Binder design against phosphoserine phosphatase 1

The target is phosphoserine phosphatase 1 from Alphaproteobacteria.

Target sequence: MNNIIFIRHAETEWNLLGLIQGLTDVPICKEGEANACKWKLNLSNYTLWSSPLQRAVKTAEIVFSRKPKIEKSLIEMNWGDWEGKKLTDLRKKFGEKMLANENLGLDMRPKNGETPREVQNRILNWIKTIERYGNNHVCVTHKGVIRSVIALATDWKMIGKIPIKIEYGFAYSFNFSGVKELTYSSTIPLI

Starting binder sequence: MSEAAKILLELLREYNEKYPSYMEVETEKDYEDYHEYLVRVFAKQNGLPVTDELVEEVVKVYMSE

Every structure here is a computer model, and each verdict on binding is read from those models and how confident they look at the interface, not from an experiment.

1. The first mutant combines E26W, in a loop, with Y37F, in the binder's second helix. Together they are predicted to render the binder less potent at binding the target. In the starting design, binder Glu26 forms a salt bridge with target Lys143. Binder Tyr37 lies against target Arg91, Gly95 and Leu99, and its side chain hydrogen-bonds to the backbone of Gly95 and Leu99. The model finds no reliable placement for either new side chain. Tryptophan has no charge to offer the lysine and phenylalanine has no polar group for the hydrogen bonds, which may explain the loss, though the pair can't be separated. The starting design remains the best design so far.

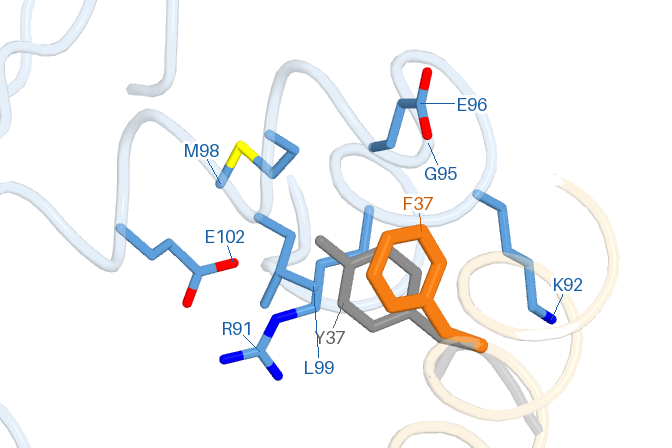
Close-up of Y37F laid onto the earlier design's pose, with the old side chain in gray, the new one in orange and target residues including Arg91, Gly95 and Leu99 in blue. In every panel, a dashed line is a polar contact in that particular model; some don't hold up in repeat predictions, and the text doesn't count them.

2. Y34D and V41N, both in helix 2, are predicted to leave the binder a weaker binder. Before the changes, binder Tyr34 rests on target Arg91, while binder Val41 fits against target Glu96 and Leu99. Neither replacement is placed with any confidence. Asparagine is polar where valine offered a greasy surface to Leu99, and aspartate is much smaller than tyrosine, so either change could plausibly cost contact. This mutant alone doesn't say which matters more, and neither change is kept.

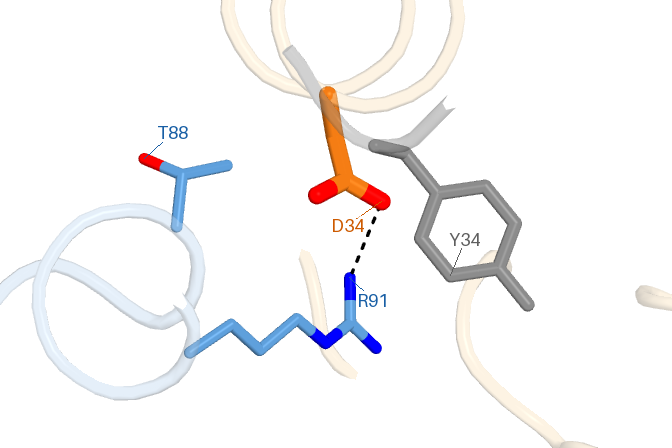
Close-up of Y34D, with target residues Thr88 and Arg91.

3. The E24H change is predicted to be neutral for binding. Binder Glu24, in the loop before helix 2, starts out against target Leu87 and in a salt bridge with target Lys143. His24 holds no lasting contact with the target. Elsewhere, binder Glu26 now sits against Lys143, and binder Tyr19 loses its contact with target Ile159. Glu26 still brings a negative charge to the lysine, which may be why losing the salt bridge at 24 costs so little. With no gain to show, the change is not carried forward.

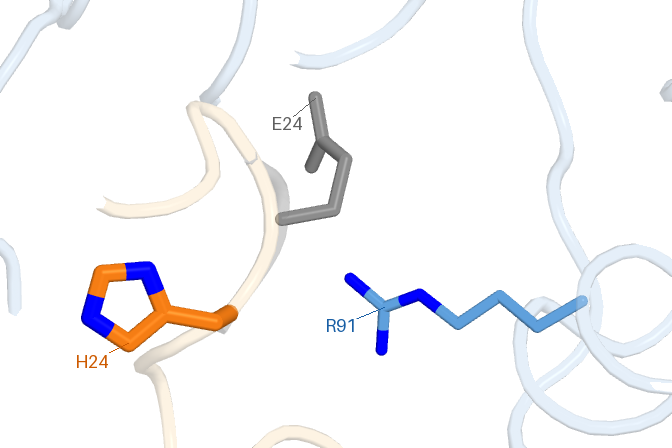
Close-up of E24H, with the old binder laid onto the new pose and target residue Arg91.

4. With Y37R and K44E, both in helix 2, the interface with the target is predicted to be less stable. Tyr37 is the binder residue that covers target Arg91, Gly95 and Leu99 and hydrogen-bonds to backbone there; binder Lys44 has only slight contact with target Glu96. Neither new side chain settles into a dependable position. Both changes bring like charges together, arginine near Arg91 and glutamate near Glu96, and repulsion is a likely contributor. How much each one costs is unknown, and the best design so far is unchanged.

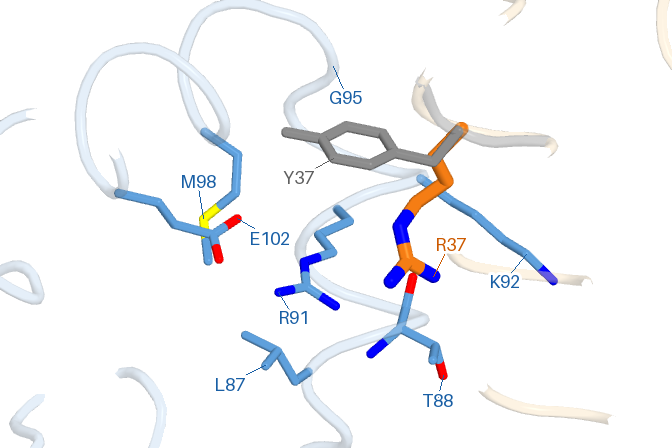
Close-up of Y37R laid onto the earlier design's pose, with target residues including Arg91, Lys92, Gly95 and Glu102.

5. Y34D, now on its own, is predicted to render the binder less potent at binding the target. It replaces the binder tyrosine that lies on target Arg91, and the model again gives the aspartate no trustworthy position. So this change is harmful by itself, whatever V41N added in the earlier pair. An aspartate might be expected to suit an arginine by charge, but here that doesn't appear to make up for losing the large aromatic ring. Tyr34 stays.

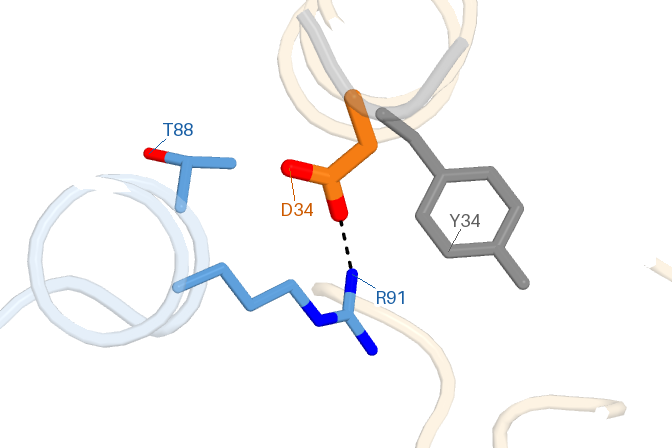
Close-up of Y34D alone, with target residues Thr88 and Arg91.

6. D30Y, near the start of helix 2, is predicted to leave the binder a weaker binder. Binder Asp30 has only marginal contact with target Thr88, so there is little to lose on paper. The new tyrosine gets no confident placement, which means there are no new contacts to read either. The contacts therefore don't explain the result. Asp30 is retained.

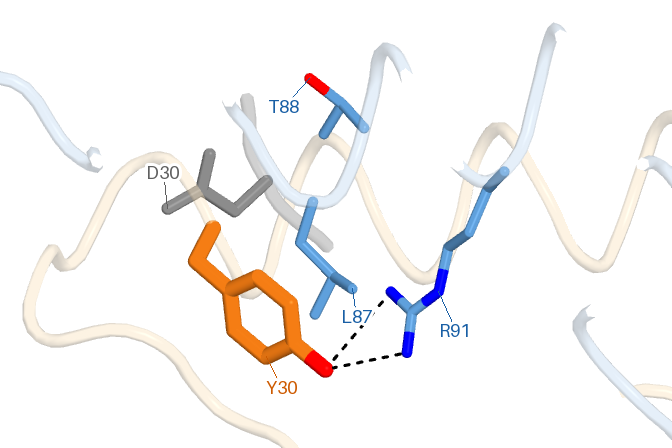
Close-up of D30Y, with target residues Leu87, Thr88 and Arg91.

7. The D33Y and Y37L changes, both in helix 2, are together predicted to hurt binding. Binder Asp33 sits against target Thr88, and binder Tyr37 makes its usual contacts with Arg91, Gly95 and Leu99, including the hydrogen bonds to backbone. The model is unsure where both new residues go. Leucine is greasy enough for Leu99 but can't form a side-chain hydrogen bond, a plausible part of the cost. The share due to D33Y can't be told, and both positions revert.

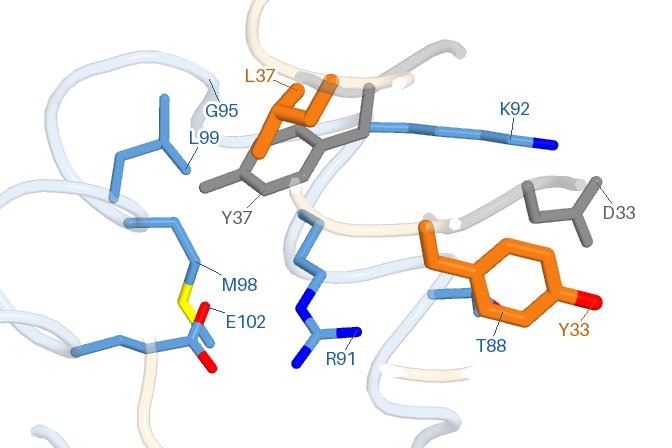
Close-up of Y37L and D33Y, with target residues including Thr88, Arg91, Gly95 and Leu99.

8. With Y37W, the interface with the target is predicted to be more stable. Tyr37 covers target Arg91, Gly95 and Leu99 and hydrogen-bonds to the backbone of Gly95 and Leu99. Trp37 lies against Arg91, Met98, Leu99 and Glu102, and its side chain hydrogen-bonds to the backbone of Arg91. Around it, binder Pro20 gains a backbone-to-backbone hydrogen bond with target Gly160, binder Ser21 gains one to target Glu102, and binder Val41 reaches Gly95; Tyr19 loses Ile159. Tryptophan is larger than tyrosine yet still has a polar group, which probably lets it cover more surface without giving up hydrogen bonding. This becomes the best design so far.

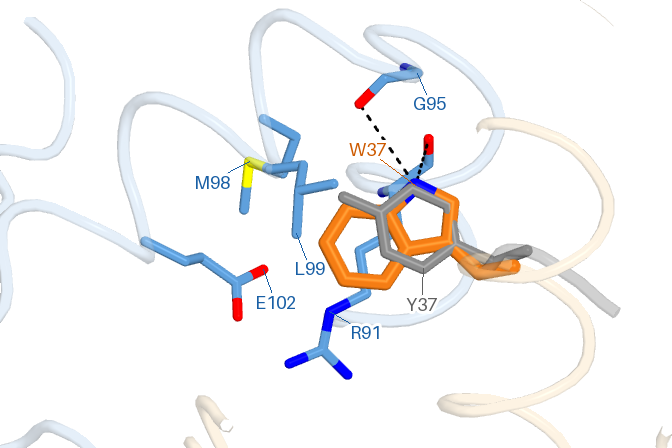
Close-up of Y37W, with target residues Arg91, Gly95, Met98, Leu99 and Glu102.

9. E26Q, in the loop, and Q45N, late in helix 2, are together predicted to render the binder much less potent at binding the target. In the best design so far, binder Glu26 forms salt bridges with target Arg8 and Lys143, and binder Gln45 hydrogen-bonds to target Glu96. Neither replacement is modelled with confidence. Glutamine is close to glutamate in size but has no charge, so the lost salt bridges may well matter. The pair leaves open how much Q45N contributes, and neither change is adopted.

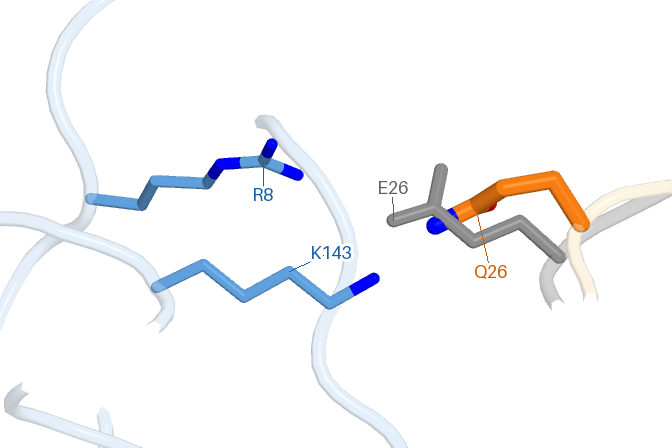
Close-up of E26Q, with target residues Arg8 and Lys143.

10. Y22D, in the loop, and W37V, in helix 2, are predicted to leave the binder a much weaker binder. Binder Tyr22 packs against target Gly160, while Trp37 covers Arg91, Met98, Leu99 and Glu102 and hydrogen-bonds to the backbone of Arg91. Both new side chains lack a reliable pose. Each change swaps a large aromatic residue for a small one, so a loss of buried surface is the likely theme, without showing which position suffers more. Both aromatics stay in the best design so far.

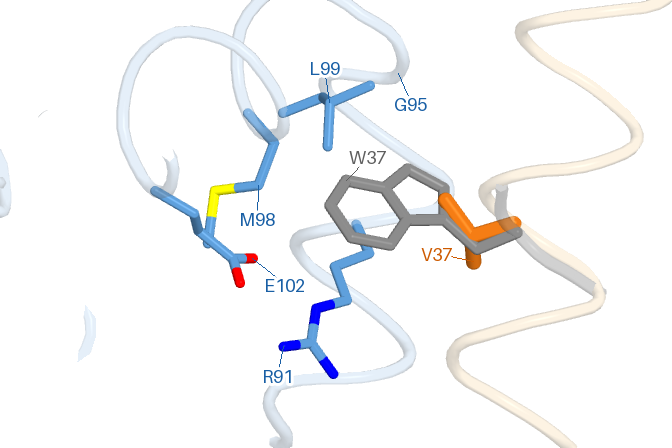
Close-up of W37V laid onto the earlier design's pose, with target residues Arg91, Gly95, Met98, Leu99 and Glu102.

11. The Y31W change, in helix 2, is predicted to hurt binding. Residue 31 of the binder has no lasting contact with the target before or after, so any effect must be indirect. Two contacts do disappear elsewhere: the hydrogen bond from binder Ser21 to target Glu102, and the packing of binder Met23 on target Met108. Perhaps the bulkier ring disturbs the neighbouring loop, but the contacts don't show how. Tyr31 is kept.

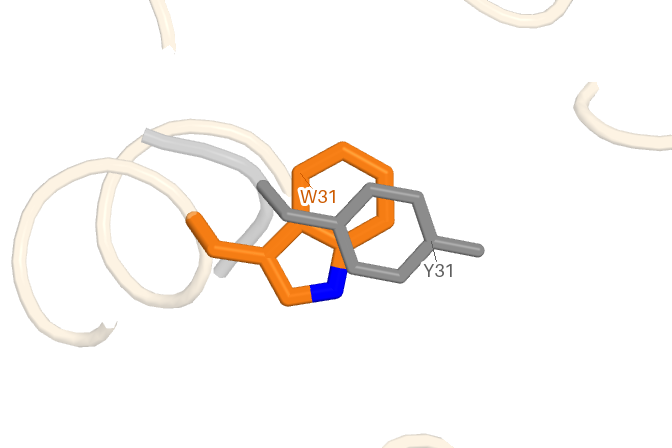
Close-up of Y31W, with no target residue close enough to be drawn.

12. With Y22L, the interface with the target is predicted to be less stable. Binder Tyr22 lies on target Gly160; Leu22 loses that contact and only grazes target Arg147. The backbone hydrogen bond between binder Pro20 and Gly160 also goes, as does the salt bridge from binder Glu24 to target Lys143. Leucine is greasy but smaller than tyrosine and not aromatic, so it probably covers the glycine less well. The tyrosine remains in place.

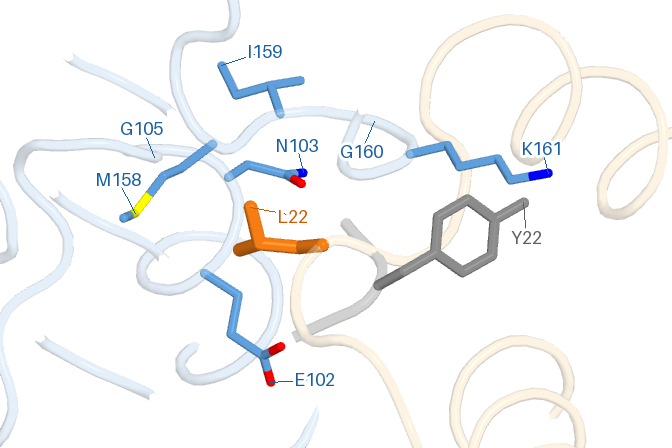
Close-up of Y22L, with target residues including Asn103, Ile159, Gly160 and Lys161.

13. K18G, at the end of helix 1, and M23L, in the loop, are together predicted to render the binder more potent at binding the target. Binder Lys18 has only a faint contact with target Ile159, and Gly18 has none that lasts. Met23 sits against target Trp79, Leu87, Glu102 and Met108, with a backbone hydrogen bond to Arg91; Leu23 keeps all of this except Trp79. Binder Ser21 shifts its hydrogen bonding, giving up the Glu102 side chain for that residue's backbone and for Asn103. Leucine is as greasy as methionine, which fits the largely preserved packing, but the gain can't be assigned to either change. Both go into the best design so far.

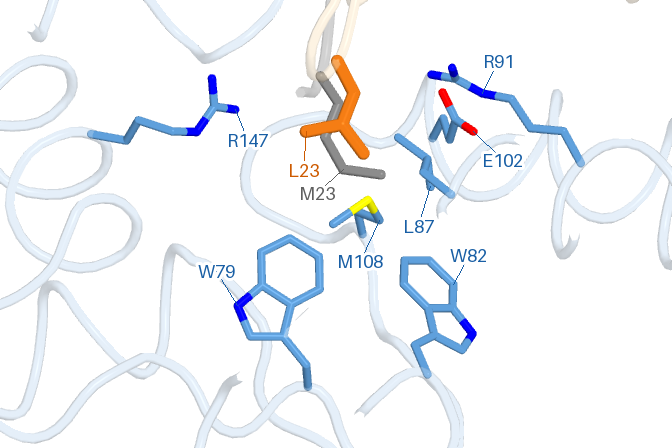
Close-up of M23L, with target residues including Trp79, Leu87, Arg91, Glu102 and Met108.

14. Q45N by itself is predicted to leave the binder a weaker binder. Gln45 hydrogen-bonds to target Glu96, and Asn45 still does. The visible difference is at binder Trp37, which picks up target Gly95 but loses Glu102. Asparagine has a shorter side chain, so keeping the bond may pull the binder slightly out of its preferred position, though this is a guess. Gln45 is kept.

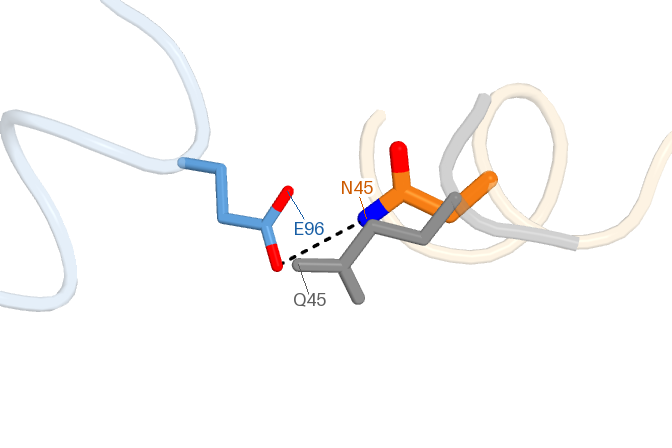
Close-up of Q45N, with target residue Glu96.

15. The Y19L and E24S changes, both in the loop region, are together predicted to hurt binding. Tyr19 has only light contact with target Ile159 and Gly160, and Leu19 makes a backbone-to-backbone hydrogen bond with Gly160. Glu24 gives up its packing on Leu87 and its salt bridge with Lys143, as Ser24 hardly reaches either. Binder Leu23 gains Trp79, while Ser21 loses its side-chain hydrogen bond to Asn103. Serine is short and uncharged, a likely part of the cost, but the two changes aren't separated. Neither is carried forward.

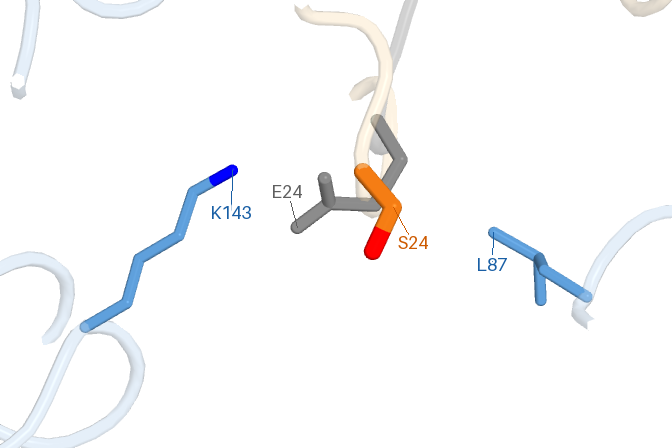
Close-up of E24S, with target residues Leu87 and Lys143.

16. With L23P, in the loop, and Q45E, in helix 2, the interface with the target is predicted to be much less stable. Leu23 packs on target Leu87, Glu102 and Met108 and has a backbone hydrogen bond to Arg91; Gln45 hydrogen-bonds to Glu96. The model can't place either new residue confidently. Glutamate at 45 would put a negative charge beside Glu96, so repulsion is one probable cause, but the proline may be just as much to blame. The best design so far stands.

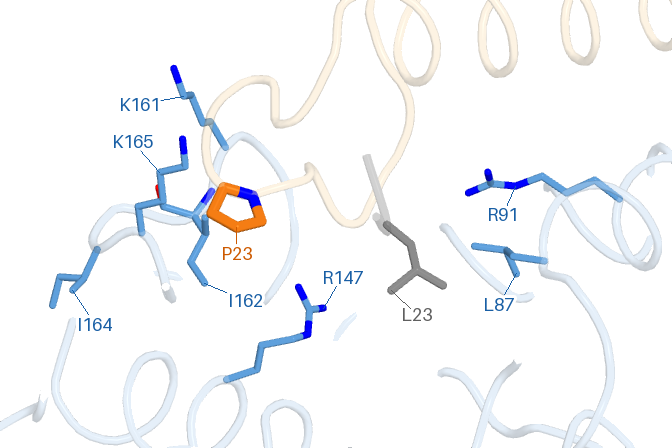
Close-up of L23P laid onto the earlier design's pose, with target residues including Leu87, Arg91, Arg147 and Lys161.

17. L38V, in helix 2, is predicted to render the binder far more potent at binding the target. Binder Leu38 packs on target Leu99, and Val38 only just touches it. Valine is smaller but equally nonpolar, so it still suits a greasy neighbour. That doesn't account for so large a gain, and nothing in the contacts does. The change is adopted as part of the best design so far.

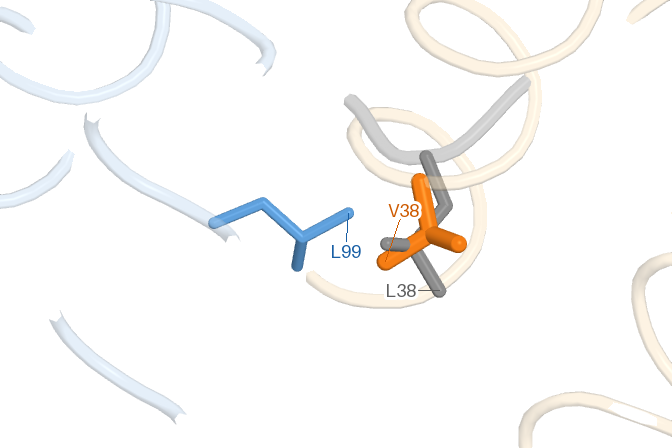
Close-up of L38V, with target residue Leu99.

18. E24M is predicted to leave the binder an equally good binder. Glu24 packs on target Leu87 and forms a salt bridge with Lys143. Met24 keeps Leu87, adds Trp79 and loses the salt bridge. A greasy side chain among greasy neighbours probably offsets the missing charge. Since it brings no improvement, Glu24 stays.

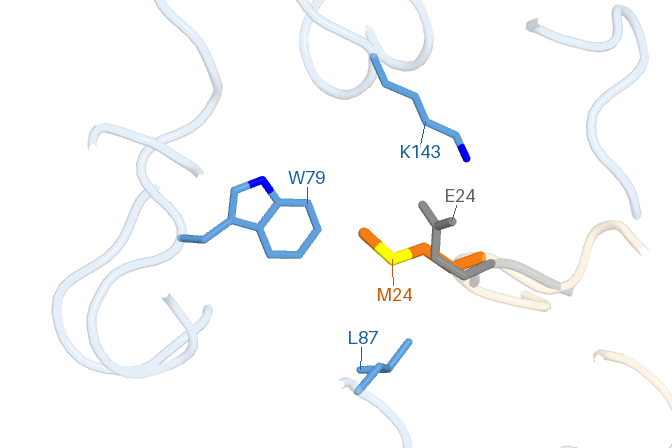
Close-up of E24M, with target residues Trp79, Leu87 and Lys143.

The best design overall carries K18G, M23L, Y37W and L38V, and is predicted to bind far more strongly than the starting design.

Final binder sequence: MSEAAKILLELLREYNEGYPSYLEVETEKDYEDYHEWVVRVFAKQNGLPVTDELVEEVVKVYMSE

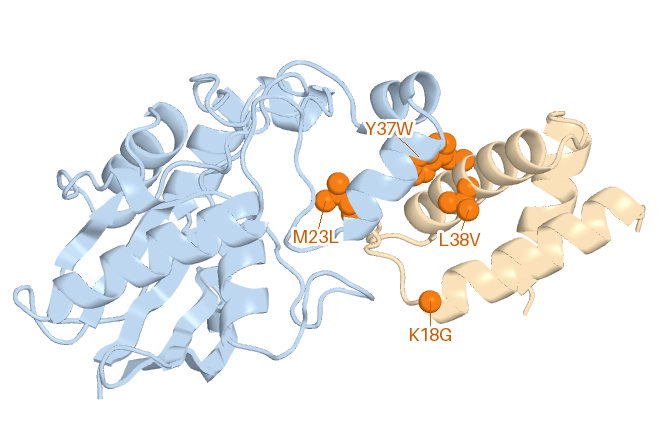
The whole final complex, with the target in pale blue, the binder in pale orange and the side chains that differ from the start as orange spheres.

What this target wants from a binder, as far as the predictions go, is a broad aromatic and greasy surface on helix 2 and the loop before it, edged with a few well-placed polar groups. Position 37 is central. It favors a large aromatic side chain that can also hydrogen-bond, with tryptophan ahead of tyrosine; phenylalanine, leucine, valine and arginine all appear in weaker mutants, though always beside a second change. Position 34 favors tyrosine on target Arg91, and aspartate alone is harmful. Position 22 favors tyrosine over leucine against Gly160.

Position 23 suits a greasy side chain facing Leu87 and Met108, and proline is best avoided, with the caution that both changes there came in pairs. Val41 probably belongs to the same greasy surface. At position 38 valine is strongly favored over leucine, for reasons the contacts don't reveal.

Among the polar positions, 45 favors glutamine facing Glu96: asparagine alone is worse, and glutamate is suspect. Position 26 seems to want its negative charge near Lys143, though it was only changed in pairs. Position 24 is more forgiving, since histidine and methionine each do about as well as glutamate. Finally, the predictions favor leaving Asp30 and Tyr31 alone: larger aromatics there weaken the design even though neither original residue makes much contact.